Q: What chemical problem does this site pose for a binder?

A: The target, a shufflon-specific DNA recombinase from Pseudomonas viridiflava, presents a mostly helical surface where acidic and basic side chains mingle with a few hydrophobic ones. A binder has to cover the greasy parts while accommodating the charges around them. All structures and outcomes here are computed: each verdict rests on a modelled interface rather than an experiment.

Q: We begin with these sequences.

Target: MIESEIDRGICVSRFEAERTAFHQLIDRYISEIAPKHKGAYSEIKRLEALKRHPLATRIVATLTSSAFARYRDERLNIRKGNTVKRELALFQCVIEVARREWGIHLAENPVRMVSRPSYNDERSRRLDPIEEHICSVP

Starting nanobody, numbered sequentially along its chain: QVKLEESGGGLVQAGGSLRLSCAASGRTSSLTYMGWFRQTPGKERELVAAISLNFGSPHYADSVKGRFTISRDNAKSTVYLQMNSLKPEDTAVYYCAAGRELLDPDYWGPGTQVTVSS

Predicted starting complex, target first:
């Protein structure tokens, strides 16, 4: 029935977080958001590397703060704190844009409350302009 | 499982125009991006332009912005590169590319030569 299909369409929009894989949000961010930033090439390269991580295959509704804390701890075995901080900031911005602009209904951004790693030269290095604007949506 | 076929290359004088076409066939529903890379002898392939098949947003190398335009058909199986105000520096083999990543394509076409004479 046409009306029930419209109702199912409306009901399906309420479940977008439960049927969307995280890599789909990353791809949308690469397509619509990252090109507007200064240094878009480097940002897209980083986002594509993040898309290769198993976290990106997860359904968005299953993403938790503990999943990103585990990501942080595992990545720190391989990369420096500044790099992992940038990775978490990109994840946070992708999810935040999705929550604000794309109808992905999550009660909270799971990355926001994850504590960031220290990096030893934080005093001597200011954030890149891109990093300061990662969560800025035009 | 995806085949890419380019057409439209050739010889043109500086200031001229060419239009490249690339048709994708096979299992194209898995593709997220299609676009064009180019290569000159002794250099690595470089991105020229790419388009998101899901969102339609184009991406361009700085060297071609304002001169080249990438577009796609409604079926998302063919992309076009309109190349205007061509320069001798645009001389290269142009490869259609497609895949799940913008900067690291999964599939490549055989390439078509574009030669811009001064």
């Amino acid at each position: 029935m046409i009306e029930s299909e419209i109702d199912r369409g409306i009901c399906v929009s309420r479940f977008e977080a439960e049927r969307t894989a995280f890599h789909q949000l990353i791809d949308r961010y690469i397509s619509e958001i990252a090109p507007k930033h200064k240094g878009a090439y480097s940002e897209i390269k980083r986002l594509e590397a993040l898309k290769r991580h198993p976290l990106a295959t997860r359904i968005v509704a299953t993403l938790t703060s503990s999943a990103f804390a585990r990501y942080r701890d595992e990545r720190l075995n391989i990369r420096k704190g500044n790099t992992v901080k940038r990775e978490l900031a990109l994840f946070q911005c992708v999810i935040e844009v999705a929550r604000r602009e794309w109808g992905i209904h999550l009660a909270e951004n799971p990355v926001r409350m994850v504590s960031r790693p220290s990096y030893n030269d934080e005093r001597s290095r200011r954030l890149d302009p891109i990093e300061e604007h990662i969560c800025s949506v035009p | 499982q995806v085949k890419l076929e380019e057409s439209g290359g050739g010889l043109v004088q500086a200031g001229g125009s060419l239009r490249l076409s690339c048709a994708a066939s096979g299992r194209t529903s898995s593709l997220t991006y299609m676009g064009w890379f180019r290569q000159t002898p002794g250099k690595e392939r470089e991105l020229v332009a790419a388009i998101s098949l899901n969102f339609g947003s184009p991406h361009y190398a700085d060297s071609v912005k304002g001169r080249f335009t990438i577009s796609r058909d409604n079926a998302k199986s063919t992309v076009y590169l309109q190349m205007n105000s061509l320069k001798p520096e645009d001389t290269a083999v142009y490869y259609c590319a497609a895949g799940r990543e913008l900067l690291d394509p999964d599939y490549w076409g055989p390439g078509t030569q574009v030669t811009v004479s001064s």

How do they meet?

A: The binder's CDR1 and CDR2 loops face the target's D27 to P35 stretch, while CDR3 lies across its Y41 to R52 stretch. Each mutant is compared with the working design, the best so far, which begins as this nanobody.

Q: What does D104S do in CDR3?

A: It is predicted to boost binding. The aspartate only grazes the target's E48 and R52, whereas serine hydrogen-bonds to R52. That bond, and removing a negative charge near E48, may outweigh the loss of a hydrogen bond from binder S52 to target S31. D104S enters the working design.

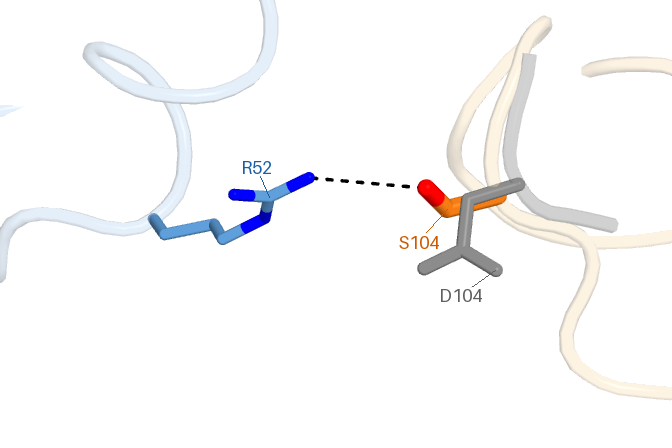
D104S beside target R52, with the old side chain gray, the new one orange and target residues blue, as in all close-ups. Only one of the repeated predictions is pictured each time, with dashes for its possible hydrogen bonds; the text follows the consensus of the predictions, so the two can differ.

Q: What about F55Y with L102F?

A: This mutant scores far below the working design. In CDR2, F55 rests against target R28 and S31; in CDR3, L102 touches target I44 and hydrogen-bonds through its backbone to E48. The mutant cannot be placed reliably, so its contacts are unknown. A ring may fit poorly at 102, but the mutations are not separated.

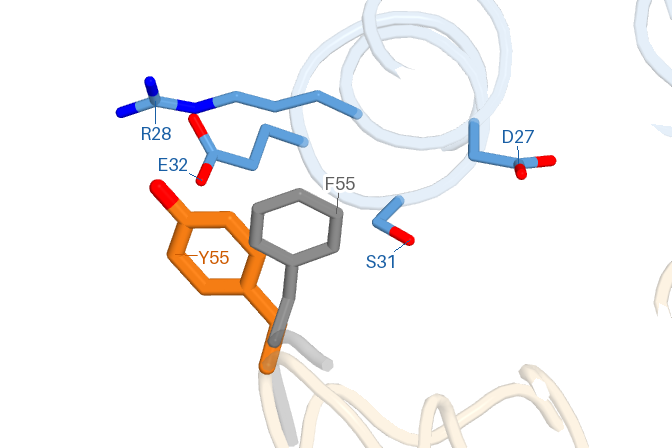
F55Y overlaid on the earlier pose, with target D27, R28, S31 and E32.

Q: And F55W with L103R?

A: The pair is computed to be strongly unfavorable, and its position on the target is uncertain. Binder L103 nestles among target Y41, I44 and K45, with a backbone hydrogen bond to E48. Arginine would bring positive charge beside K45, and tryptophan adds bulk at 55. Either could be responsible.

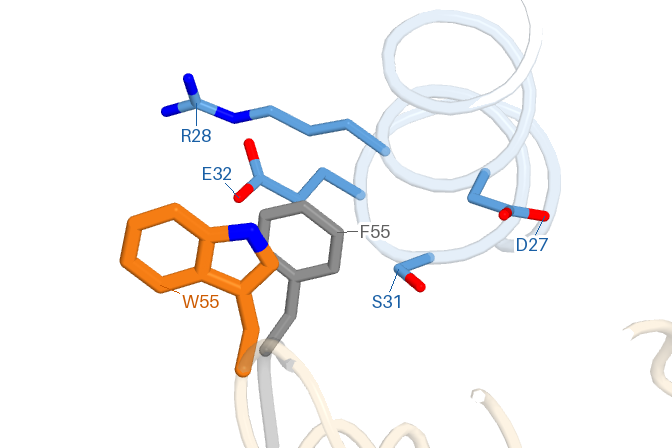
F55W overlaid on the earlier pose, with target D27, R28, S31 and E32.

Q: How do S57K, L102Y and L103I fare?

A: Predicted binding diminishes sharply, and no dependable arrangement emerges. The small CDR2 serine that touches target S31 becomes long and charged, while both CDR3 leucines change shape. Even isoleucine branches closer to the backbone than leucine, though its share of the loss is unknown.

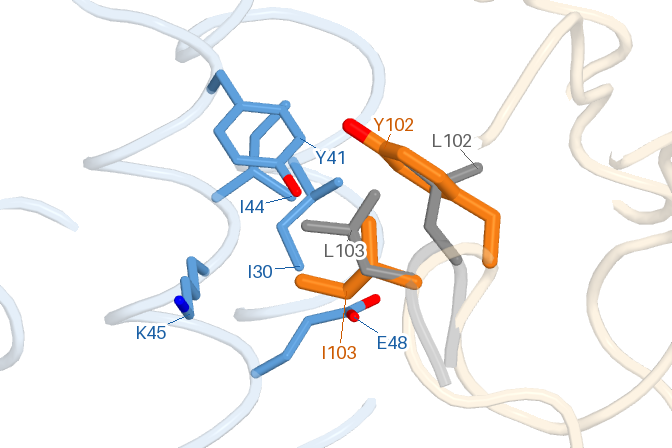
L103I and L102Y overlaid on the earlier pose, with target I30, Y41, I44, K45 and E48.

Q: What happens with Y33R and L103F?

A: They score below the working design. In CDR1, Y33 hydrogen-bonds to target D27. Arginine forms a salt bridge there and hydrogen-bonds to D27's backbone and S31, but also approaches the target's positive K51. Phenylalanine retains the leucine's contacts, while binder F55 loses touch with S31. Charge repulsion may offset the new bonds, or the ring at 103 may fit less well.

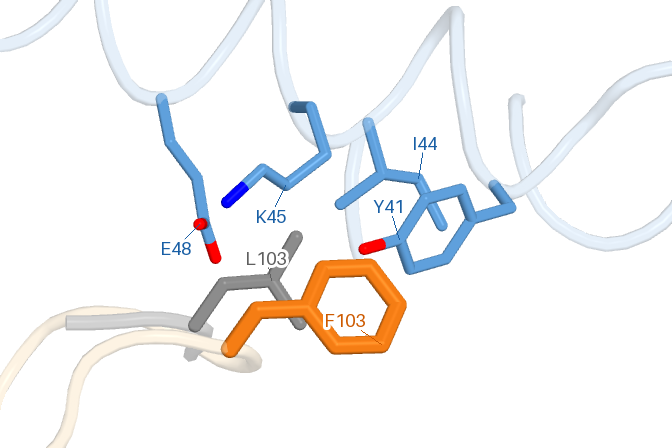
L103F with target Y41, I44, K45 and E48.

Q: Suppose F55Q, E101K and L102H come together?

A: The mutant falls far below the working design, with no trustworthy placement. Binder E101 forms a salt bridge with target R52 but sits near the like-charged E48. Lysine would just reverse that conflict. The other mutations make hydrophobic contact residues more polar, so the cause is unresolved.

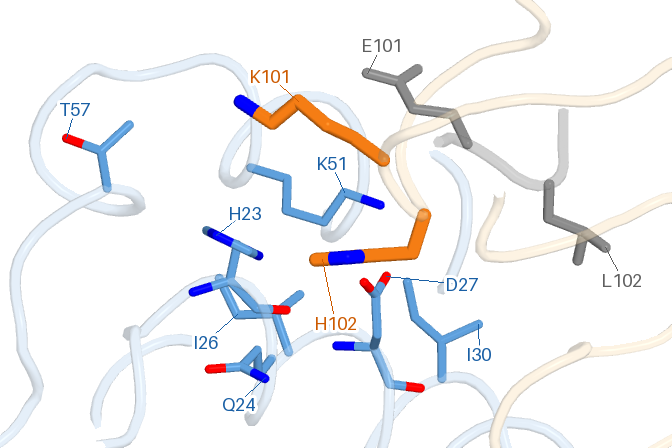
L102H and E101K overlaid on the earlier pose, with target H23, Q24, I26, D27, I30, K51 and T57.

Q: What of Y33F plus L102Q?

A: These are predicted to diminish binding greatly, leaving the complex ill-defined. Phenylalanine lacks the hydroxyl that tyrosine can offer target D27, and glutamine brings a polar amide to the hydrophobic I44. Both are plausible costs.

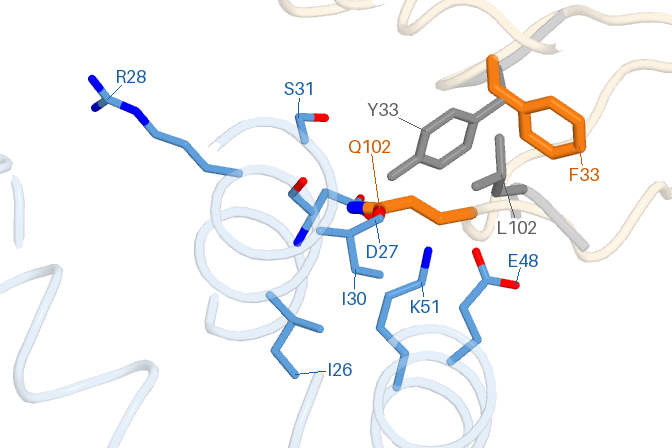
L102Q and Y33F overlaid on the earlier pose, with target I26, D27, R28, I30, S31, E48 and K51.

Q: How does F55Y do with E101F?

A: The combination scores above the working design. Tyrosine keeps the contacts with target R28 and S31. Phenylalanine at 101 gives up the salt bridge to R52 but escapes the repulsion from E48, and lies against E48, K51 and R52. Their long side chains contain hydrocarbon stretches that a neutral ring can cover, which may explain the gain, although neither mutation is isolated. Both are carried forward. Since tyrosine is tolerated here, suspicion for the earlier F55Y mutant shifts toward L102F.

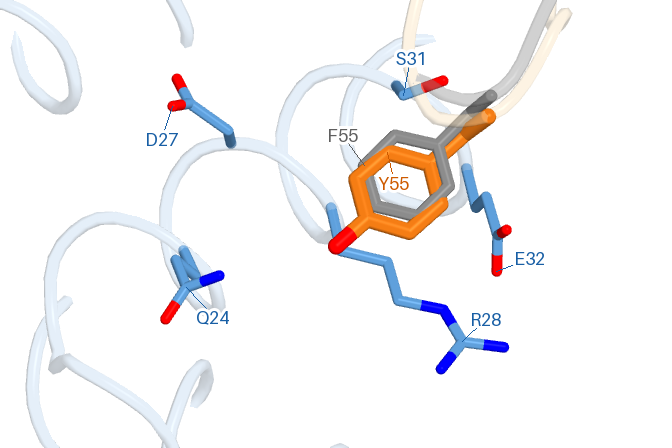
F55Y with target Q24, D27, R28, S31 and E32.

Q: What does S52N do alone?

A: It is computed to be highly unfavorable. The CDR2 serine just brushes target S31; asparagine instead makes marginal contact with D27, and the binder shifts on the target. In these surroundings, the larger side chain may lack a way to settle into hydrogen bonds.

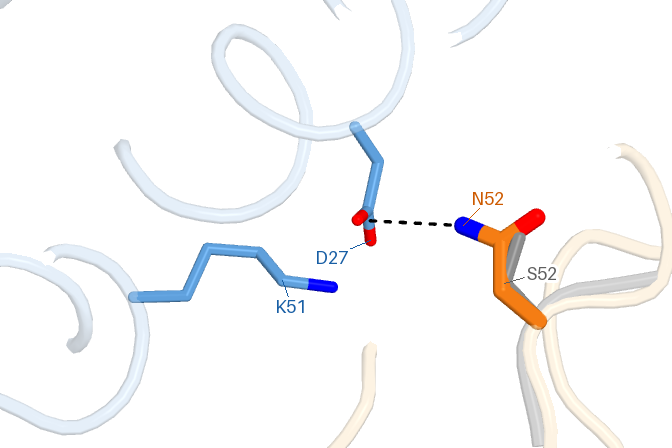
S52N with target D27 and K51, the old binder overlaid on the new pose.

Q: And L103M?

A: Predicted binding drops steeply, and the binder has no well-supported position. Leucine fits against target Y41, I44, K45 and E48. Methionine is also hydrophobic, but unbranched and more flexible, so this lone mutation suggests that shape matters here.

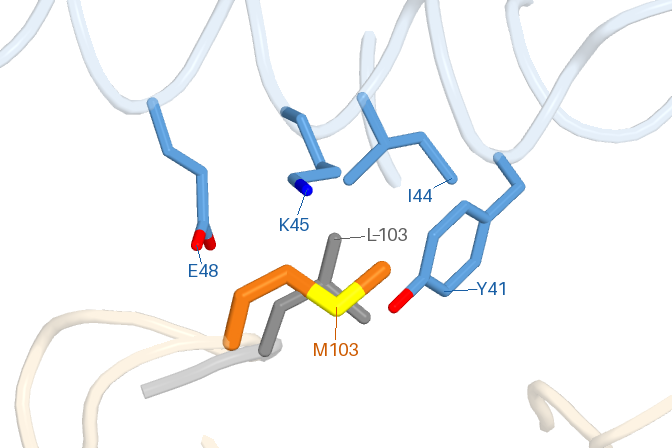
L103M with target Y41, I44, K45 and E48.

Q: What comes of T32R, Y55D and L103Y?

A: Together they score far below the working design, without a reliable docking arrangement. Binder T32 touches target D27, so arginine might seem complementary, as might aspartate near target R28. But these mutations lengthen a small contact residue, remove the ring at 55 and enlarge 103. Matching charges on paper does not guarantee a fit.

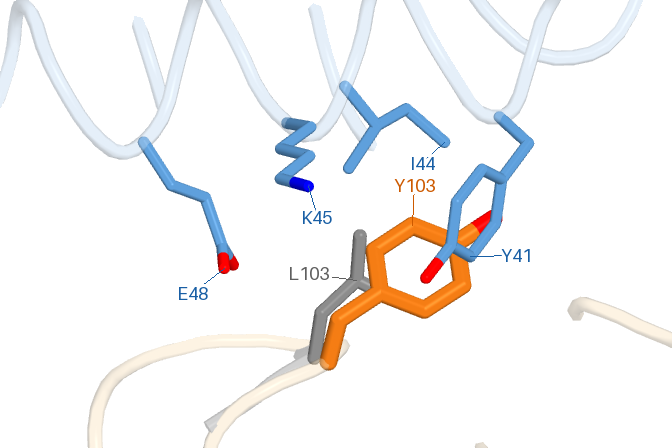
L103Y overlaid on the earlier pose, with target Y41, I44, K45 and E48.

Q: How about Y55F, F101S and S104D?

A: The result is computed to be very unfavorable, with the placement again in doubt. Positions 55 and 104 revert to their starting residues, the latter restoring an acid near target E48. Serine at 101 offers neither the ring's coverage of E48, K51 and R52 nor the original salt bridge, which may contribute.

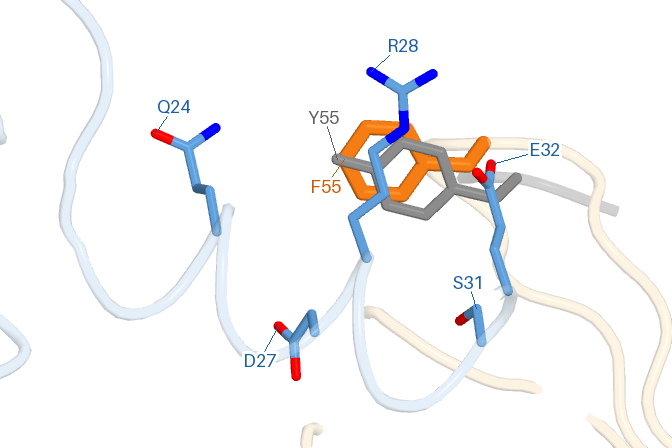
Y55F with target Q24, D27, R28, S31 and E32.

Q: What follows from L31I, S52N and H59L?

A: This mutant scores far above the working design. Binder N52 now hydrogen-bonds to target S31 and the backbone of D27. In CDR2, position 59 trades histidine's contact with target I30 for leucine's with S31. Binder Y33 gains a hydrogen bond to D27's backbone, and binder S57 touches and hydrogen-bonds to target E32, while Y55 loses S31. Binder position 31, in CDR1, has no consistent contact before or after.

Because S52N alone is unfavorable, one or both companions probably help seat the loops so that its amide finds partners. All these mutations join the working design.

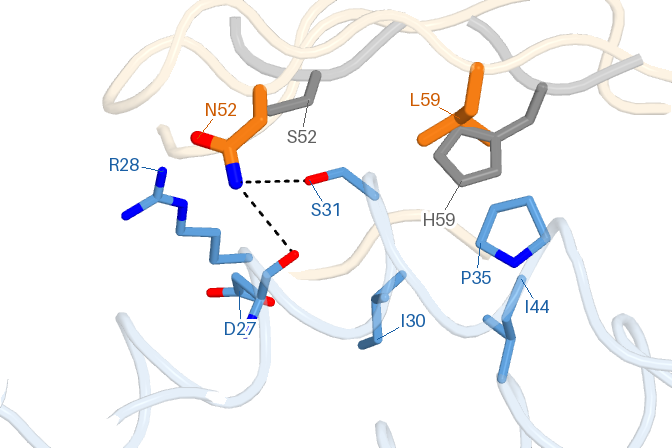
H59L and S52N with target D27, R28, I30, S31, P35 and I44.

Q: What is the effect of L103P?

A: It is predicted to diminish binding severely, and no credible complex results. Proline lacks leucine's reach toward target Y41, I44 and K45. It also constrains the loop and has no backbone NH, which probably disrupts the hydrogen bond to E48.

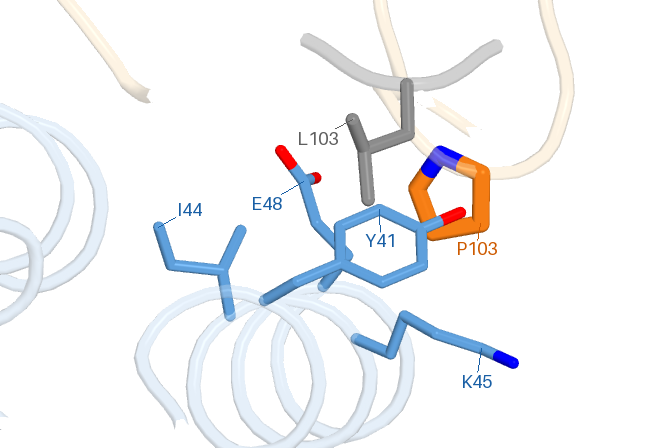
L103P with target Y41, I44, K45 and E48.

Q: And N52D, R100K and F101W?

A: They land far below the working design, with an uncertain orientation. Aspartate loses asparagine's hydrogen-bond donor and puts negative charge near target D27. Binder R100 bonds to target K51 through its backbone, which lysine could in principle preserve, while tryptophan may be too large against E48, K51 and R52. The individual effects are unknown.

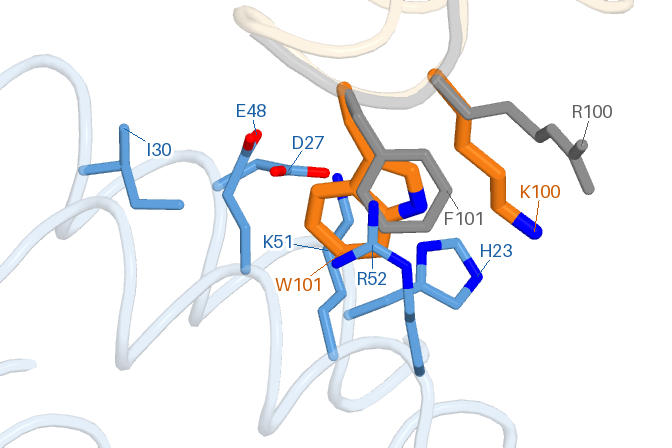
F101W and R100K overlaid on the earlier pose, with target H23, D27, I30, E48, K51 and R52.

Q: Which design comes out best overall?

A: The one carrying L31I, S52N, F55Y, H59L, E101F and D104S. It scores far above the start, and its interface is predicted with confidence.

Final sequence: QVKLEESGGGLVQAGGSLRLSCAASGRTSSITYMGWFRQTPGKERELVAAINLNYGSPLYADSVKGRFTISRDNAKSTVYLQMNSLKPEDTAVYYCAAGRFLLSPDYWGPGTQVTVSS

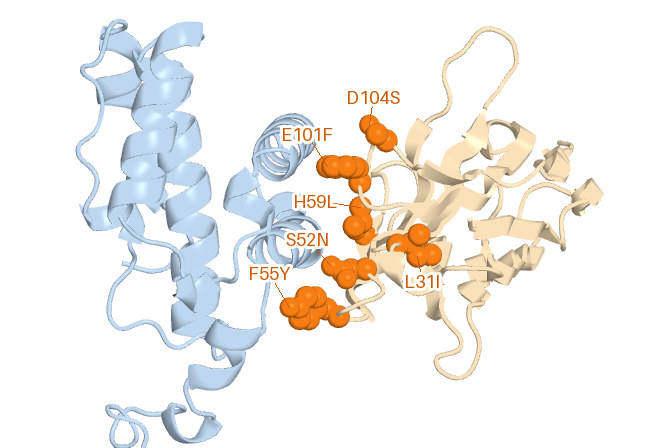
The whole final complex, with the target pale blue, the binder pale orange and side chains that differ from the start as orange spheres.

Q: So what does this target want from a binder?

A: In CDR3, the predictions favor a neutral ring at 101 across target E48, K51 and R52, then leucines at 102 and 103 against the patch around I44. Backbone hydrogen bonds from 100 to K51, and from 102 and 103 to E48, hold this loop. Serine is preferred to aspartate at 104.

In CDR1 and CDR2, they favor T32 and Y33 at target D27, Y55 against R28 and S57 bonding to E32. Asparagine at 52 links D27 and S31, but is favorable only alongside I31 and L59.

They discourage replacing L103, most clearly with methionine or proline. Replacing L102, or adding charge to this mixed surface, also looks unfavorable, though that evidence comes from combined mutations.